# A nanobody against a Chitinophagaceae HTH domain-containing protein

The target is an HTH domain-containing protein from Chitinophagaceae.

Target sequence: MKIYFYRISAIDQCIQSECTGDAQRLATHLGIARSTLFKYLNDMKELGAPIDYCRRRKTFYYKYKGFFMLHFRQR

Starting nanobody, numbered sequentially: QVQLQESGGGSVQAGGSLRLSCVASGSVSSLNYMDWYRQAPGKQRELVAGISSTGRITYGDFVKGRFTISRDNAKNTVYLQMDSLKPEDTAVYYCAAVQGGDGFESEDYWGHGTQVTVSS

Predicted complex (target, then binder):
């Protein structure tokens, strides 16, 4: 579970930079398989992230601004 | 479909200025990057400047502060102010835009280009 959140956070930071390269380059940068990257990307989209890919710029990007929140609450 | 129309090209002496405009029309929802590229004869097309729908700006390394990109989202228009022009800036300047779609499948659109010629 901890690695999953670290991977999501790392992918988010890469997409925020708007300089990811194509899927293979981004996957290589993260040290994961291309298929694994798409599993994360699809999970992020299901959580509401408006991820798209620009072939001309060779980057993933967010269609509009947003952020991920993780809350720990003391009871 | 999105149509892009460039304007503002022309001939100018070295050291002069030009202002390019690119207007997007048609189905313009979800446009993101609106970018200027240029291509000189025998060279590959290269990014000059780009601006996202959220205002994030990128310049090609060769710009060195000489050009300024701006965007009017209400008019779906991107502008390129080109100052301190050099003969090396002579090229056809193209406007490009990406439109988001479903999945990871965006669409690229290109204008027809506008000629910029800089004489020494």
């Amino acid at each position: 579970m901890k690695i999953y959140f670290y991977r999501i956070s790392a992918i988010d930071q890469c997409i925020q930079s708007e300089c990811t390269g194509d899927a293979q380059r981004l996957a290589t940068h993260l040290g994961i398989a291309r298929s694994t990257l798409f599993k994360y990307l699809n999970d992020m989209k299901e959580l509401g992230a408006p991820i798209d890919y620009c072939r001309r710029r060779k980057t993933f990007y967010y269609k509009y601004k947003g952020f991920f929140m993780l809350h720990f609450r003391q009871r | 479909q999105v149509q892009l129309q460039e304007s503002g090209g022309g001939s100018v002496q070295a050291g002069g200025s030009l202002r390019l405009s690119c207007v997007a029309s048609g189905s313009v929802s979800s446009l993101n990057y609106m970018d200027w590229y240029r291509q000189a004869p025998g060279k590959q097309r290269e990014l000059v400047a780009g601006i996202s729908s959220t205002g994030r700006i990128t310049y090609g390394d060769f710009v060195k502060g000489r050009f300024t990109i701006s965007r009017d989202n209400a008019k779906n228009t991107v502008y390129l102010q080109m100052d301190s022009l050099k003969p090396e800036d002579t090229a056809v300047y193209y406007c490009a835009a990406v439109q988001g779609g479903d999945g990871f499948e965006s669409e690229d659109y290109w204008g027809h280009g506008t000629q910029v010629t800089v004489s020494s």

Every structure and binding outcome here comes from a prediction model, not from measurement.

## Around target E18 and D52

We begin in the binder's CDR2, with R to Q at position 56. This variant's predicted affinity probably stays level with that of the starting design. The arginine hydrogen-bonds to the backbone of target Q16 and S17 and lies against target E18. Glutamine keeps only the E18 contact, which suggests those hydrogen bonds add little. We keep the arginine.

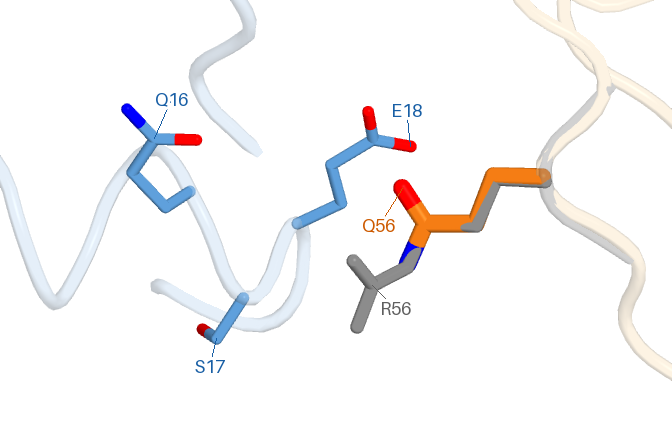
R to Q at position 56 beside target Q16, S17 and E18, with the old side chain gray, the new one orange and the target blue. In every panel, a dashed line is a polar contact in that particular model; a bond that most other predictions lack is treated as absent in the text.

Next come three CDR3 substitutions: G to I at position 100, G to P at 101 and S to D at 106. In this model, they appear to leave the binder far worse at binding, with no reliable placement on the target. Originally, binder G101 bonds through its backbone to target D52, and binder S106 to the backbone of target Y53. Proline has no amide hydrogen to donate, and aspartate adds negative charge near D52, but we cannot apportion the blame.

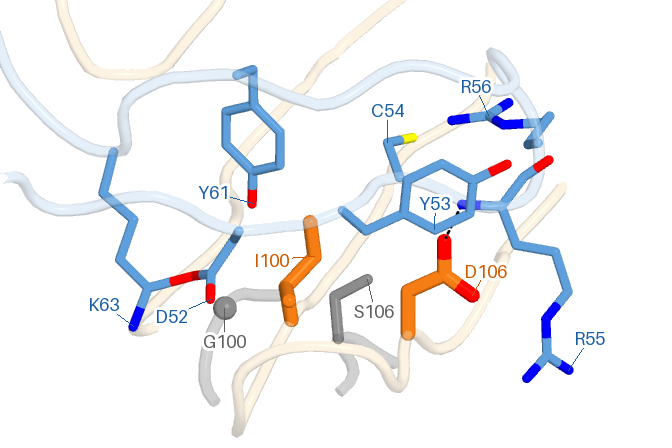
S to D at position 106 and G to I at 100, with target D52, Y53, Y61 and K63.

## Around target R56, R57 and Y61

Now take D to Q at position 35, in CDR1. When this is modeled, the complex is greatly destabilized and its arrangement becomes uncertain. The aspartate forms salt bridges with target R56 and R57. Glutamine is neutral and longer, so it presumably cannot stand in for a short acid here.

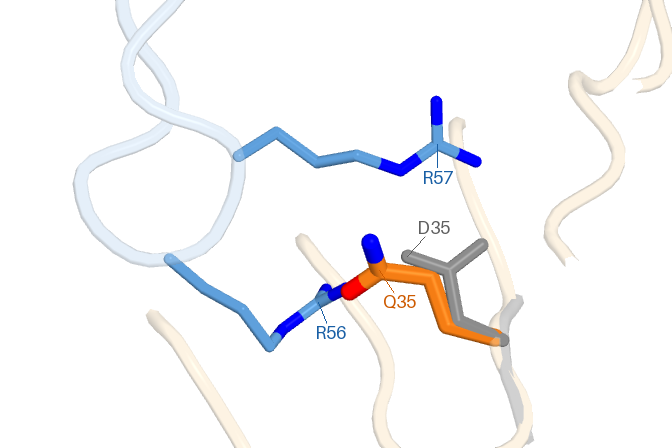
D to Q at position 35, laid onto the earlier pose, with target R56 and R57.

Nearby, we have N to Q at position 32. The variant's predicted affinity probably sinks below that of the best design so far, still our starting one. The asparagine rests against target Y61, while the glutamine design has no dependable pose. There may be little room for a longer side chain.

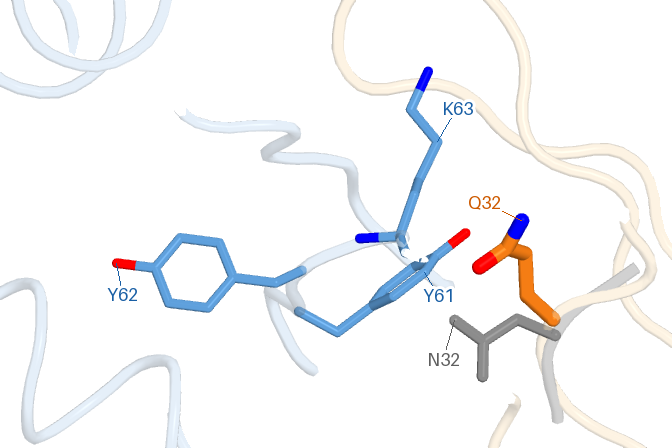
N to Q at position 32, with target Y61, Y62 and K63.

What about D to E at position 108, in CDR3? In this model, it appears to make a far worse binder, which cannot be docked with confidence. The aspartate lies against target R56 and forms a salt bridge with it. Glutamate keeps the charge but adds a carbon, so the exact reach of the acid seems to matter.

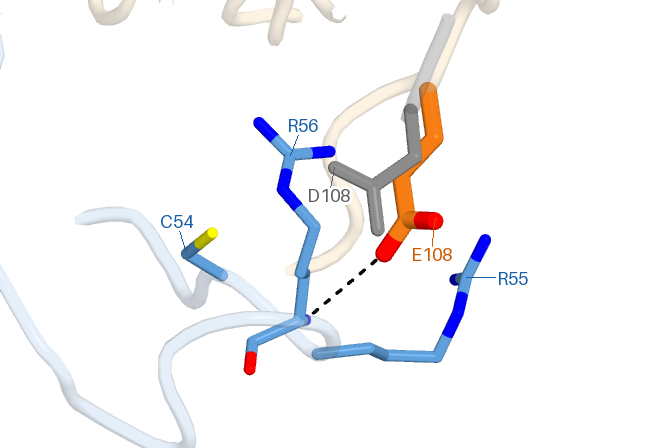
D to E at position 108, with target C54, R55 and R56.

Then we have G to L at position 100, on its own. The modeled complex is greatly destabilized, with no trustworthy pose. The glycine only grazes target D52, Y61 and K63, so lost contacts hardly explain this. Perhaps the loop needs glycine's flexibility or small size, which would fit the isoleucine design too.

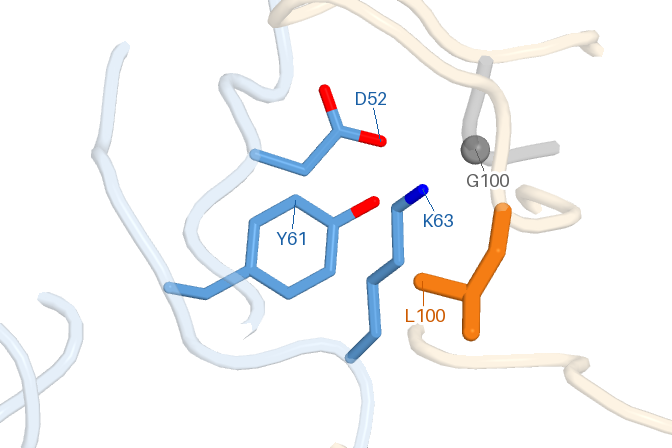
G to L at position 100, with target D52, Y61 and K63.

## The surface from target E18 to K65

The next design combines N to D at position 32, Y to Q at 33 and V to D at 98. Its predicted affinity probably sinks far below that of the best design so far, and its pose is unresolved. Binder Y33 normally hydrogen-bonds to target E18 and also covers target C54, R57, T59 and Y61, while binder V98 touches C54. Losing that broad ring is a plausible cause, though no substitution is isolated.

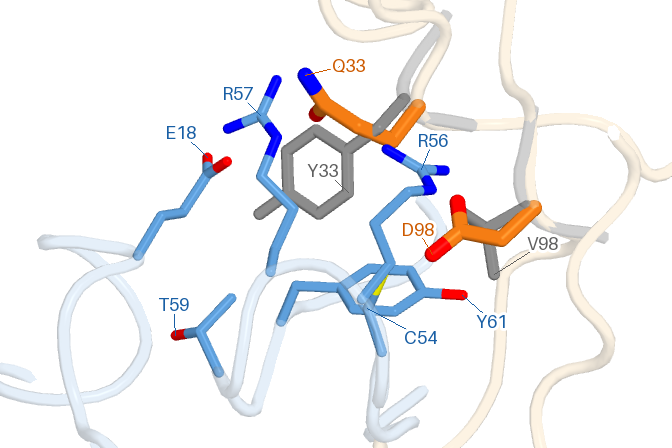
Y to Q at position 33 and V to D at 98, laid onto the earlier pose, with target E18, C54, R56, R57 and Y61.

Consider Y to H at position 33, T to A at 54 and G to P at 103. In this model, they appear to weaken binding severely, leaving no clear docking position. Histidine offers a smaller, more polar ring. Alanine shortens a side chain that touches target K65, and proline constrains a backbone that bonds to target K45. Any of these could contribute, and we still hold the starting design.

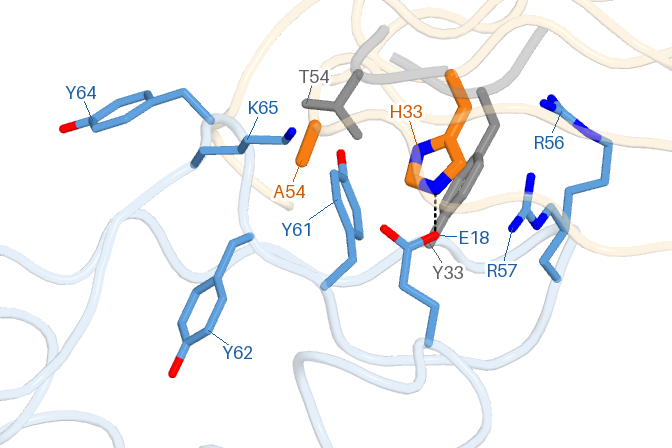
Y to H at position 33 and T to A at 54, with target E18, R57, Y61 and K65.

Now we make S to R at position 30, Y to F at 33 and R to K at 56. When these are modeled, the complex is stabilized, and we carry all three forward. Binder R30 reaches target Y64, where serine had no lasting contact. Binder F33 covers the same surface as tyrosine, giving up the hydrogen bond to target E18 and gaining a backbone bond to target R56. Binder K56 still touches E18, which now bonds to binder S52, and binder E105 and S106 gain bonds to target D52. The credit belongs to the set.

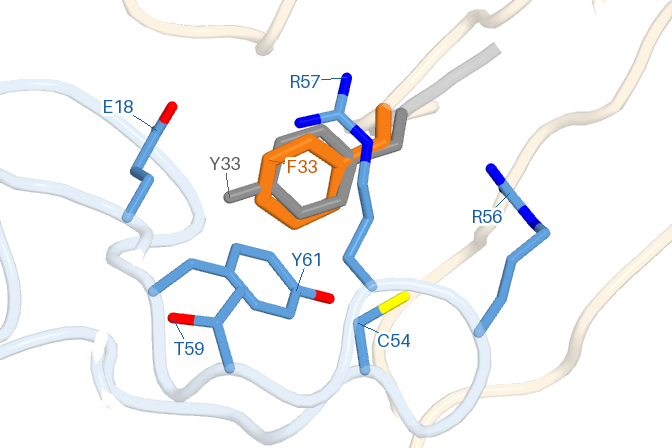
Y to F at position 33, with target E18, C54, R56, R57, T59 and Y61.

## The target's helices and the region near Y61

From there, we try R to W at position 30, G to H at 101 and F to L at 104. The variant's predicted affinity probably falls below that of the best design so far. Tryptophan still meets target Y64, but histidine loses the backbone bond to target D52. Binder F104 had nestled among target F38, L41, N42, K45, I51 and F60, whereas leucine merely brushes D52. Vacating that largely hydrophobic site is a likely cost, although the substitutions come together.

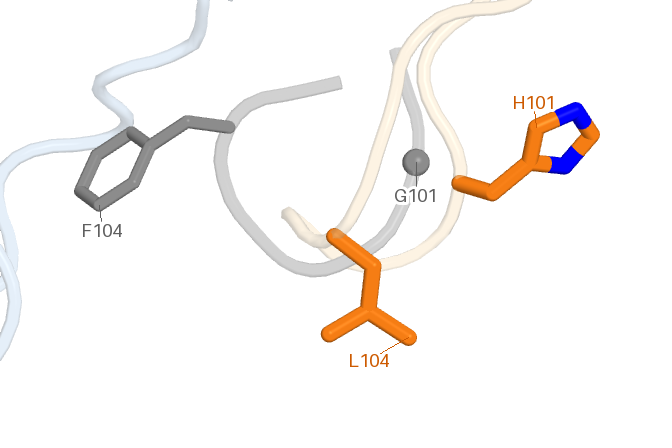
F to L at position 104 and G to H at 101, with the old binder laid onto the new pose and no target residue close enough to draw.

Back in CDR1, we make N to G at position 32. In this model, it appears to leave the binder better at binding, so we keep it. The contacts do not explain why: glycine hardly reaches target Y61, and binder F33 and S106 lose hydrogen bonds. Relief of crowding is one possibility, consistent with the glutamine result.

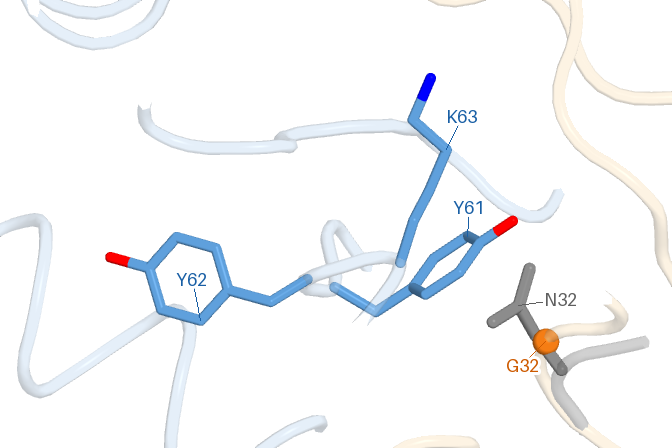
N to G at position 32, with target Y61, Y62 and K63.

Keeping that glycine, we go from R to S at position 30, F to Y at 33 and K to R at 56. The modeled complex is destabilized, so R30, F33 and K56 stay. The restored tyrosine and arginine both bond to target E18, but binder S52 and T54 lose their bonds to it. Binder S53 lets go of the backbone of target Y62, and S30 fails to reach target Y64. Gaining partners for E18 may simply displace others.

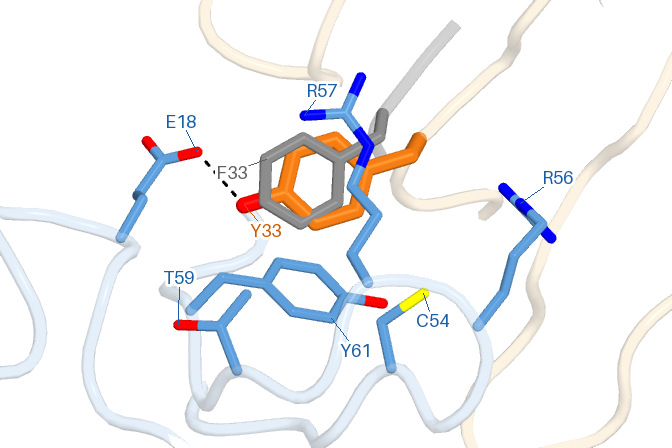
F to Y at position 33, with target E18, C54, R57, T59 and Y61.

## The target's charged residues and the strand at Y53

Next is D to T at position 35, with S to N at 52 and G to S at 100. Predicted affinity probably drops far below that of the best design so far, and no convincing pose emerges. Threonine cannot form salt bridges with target R56 and R57, and asparagine replaces a serine bonded to target E18. Earlier single substitutions make positions 35 and 100 both suspects.

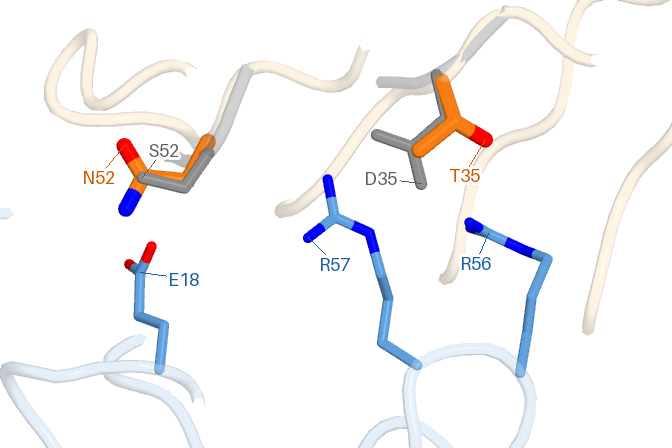
S to N at position 52 and D to T at 35, laid onto the earlier pose, with target E18, R56 and R57.

Now take Q to L at position 99. In this model, it appears to make a worse binder. Neither residue holds a contact with the target, and binder G101 even gains a backbone bond to target K63, so the contacts leave this unexplained.

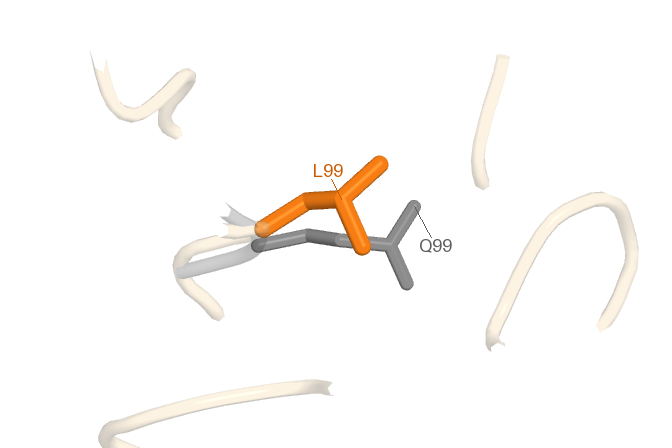
Q to L at position 99, with no target residue close enough to draw.

What about S to K at position 106? When it is modeled, the complex is greatly destabilized. Lysine gains a salt bridge with target D52 but gives up serine's hydrogen bond to the backbone of target Y53. Together with the aspartate design, this suggests that a small hydroxyl suits the site better than either charge.

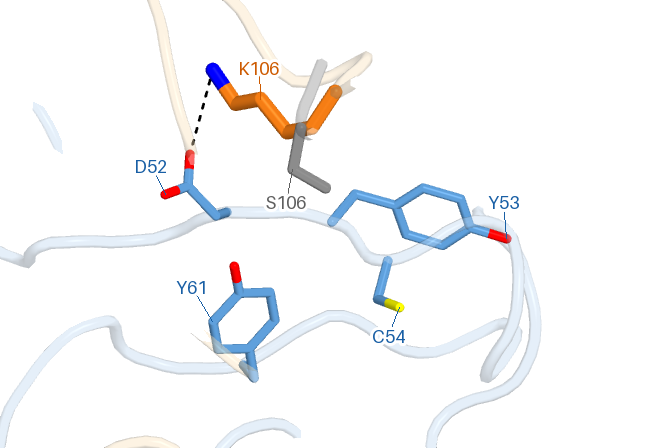
S to K at position 106, with target D52, Y53, C54 and Y61.

We return to V to D at position 98, this time alone. Predicted affinity probably rises above that of the best design so far, and we keep it. Aspartate retains valine's contact with target C54 and adds a salt bridge to target R56 and a hydrogen bond to target Y61, a good chemical match. Binder F104 and S106 gain backbone bonds with target Y53. The earlier design containing D98 may therefore have suffered from its other substitutions.

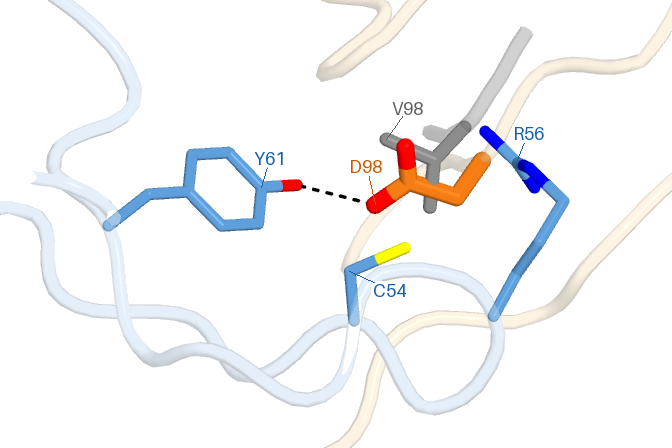
V to D at position 98, with target C54, R56 and Y61.

## What this target wants

The best design overall carries R30, G32, F33, K56 and D98. It is predicted to bind far better than the start, with a confidently modeled interface.

Final sequence: QVQLQESGGGSVQAGGSLRLSCVASGSVSRLGFMDWYRQAPGKQRELVAGISSTGKITYGDFVKGRFTISRDNAKNTVYLQMDSLKPEDTAVYYCAADQGGDGFESEDYWGHGTQVTVSS

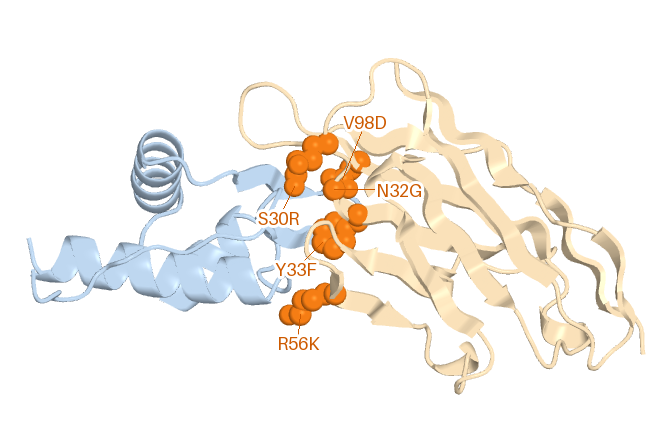
The whole final complex, with the target pale blue, the binder pale orange and side chains that differ from the start as orange spheres.

The predictions favor short acids at binder positions 35, 98 and 108 around target R56, with D35 also engaging target R57. They favor phenylalanine at 33, over target C54, T59 and Y61, and at 104, against the helix bearing target F38 and L41. Small hydroxyls suit binder 52 and 54, facing target E18, and 106, facing the backbone of target Y53. Binder R30 and K56 are favored as a set with F33.

They also favor glycine at binder 32 and 100. What they disfavor is neutralizing D35, lengthening D108, leucine at 99, and trading the backbone bond of S106 for a salt bridge. Smaller side chains at 33 and 104 and prolines at 101 and 103 look risky too, though we see those only in combinations.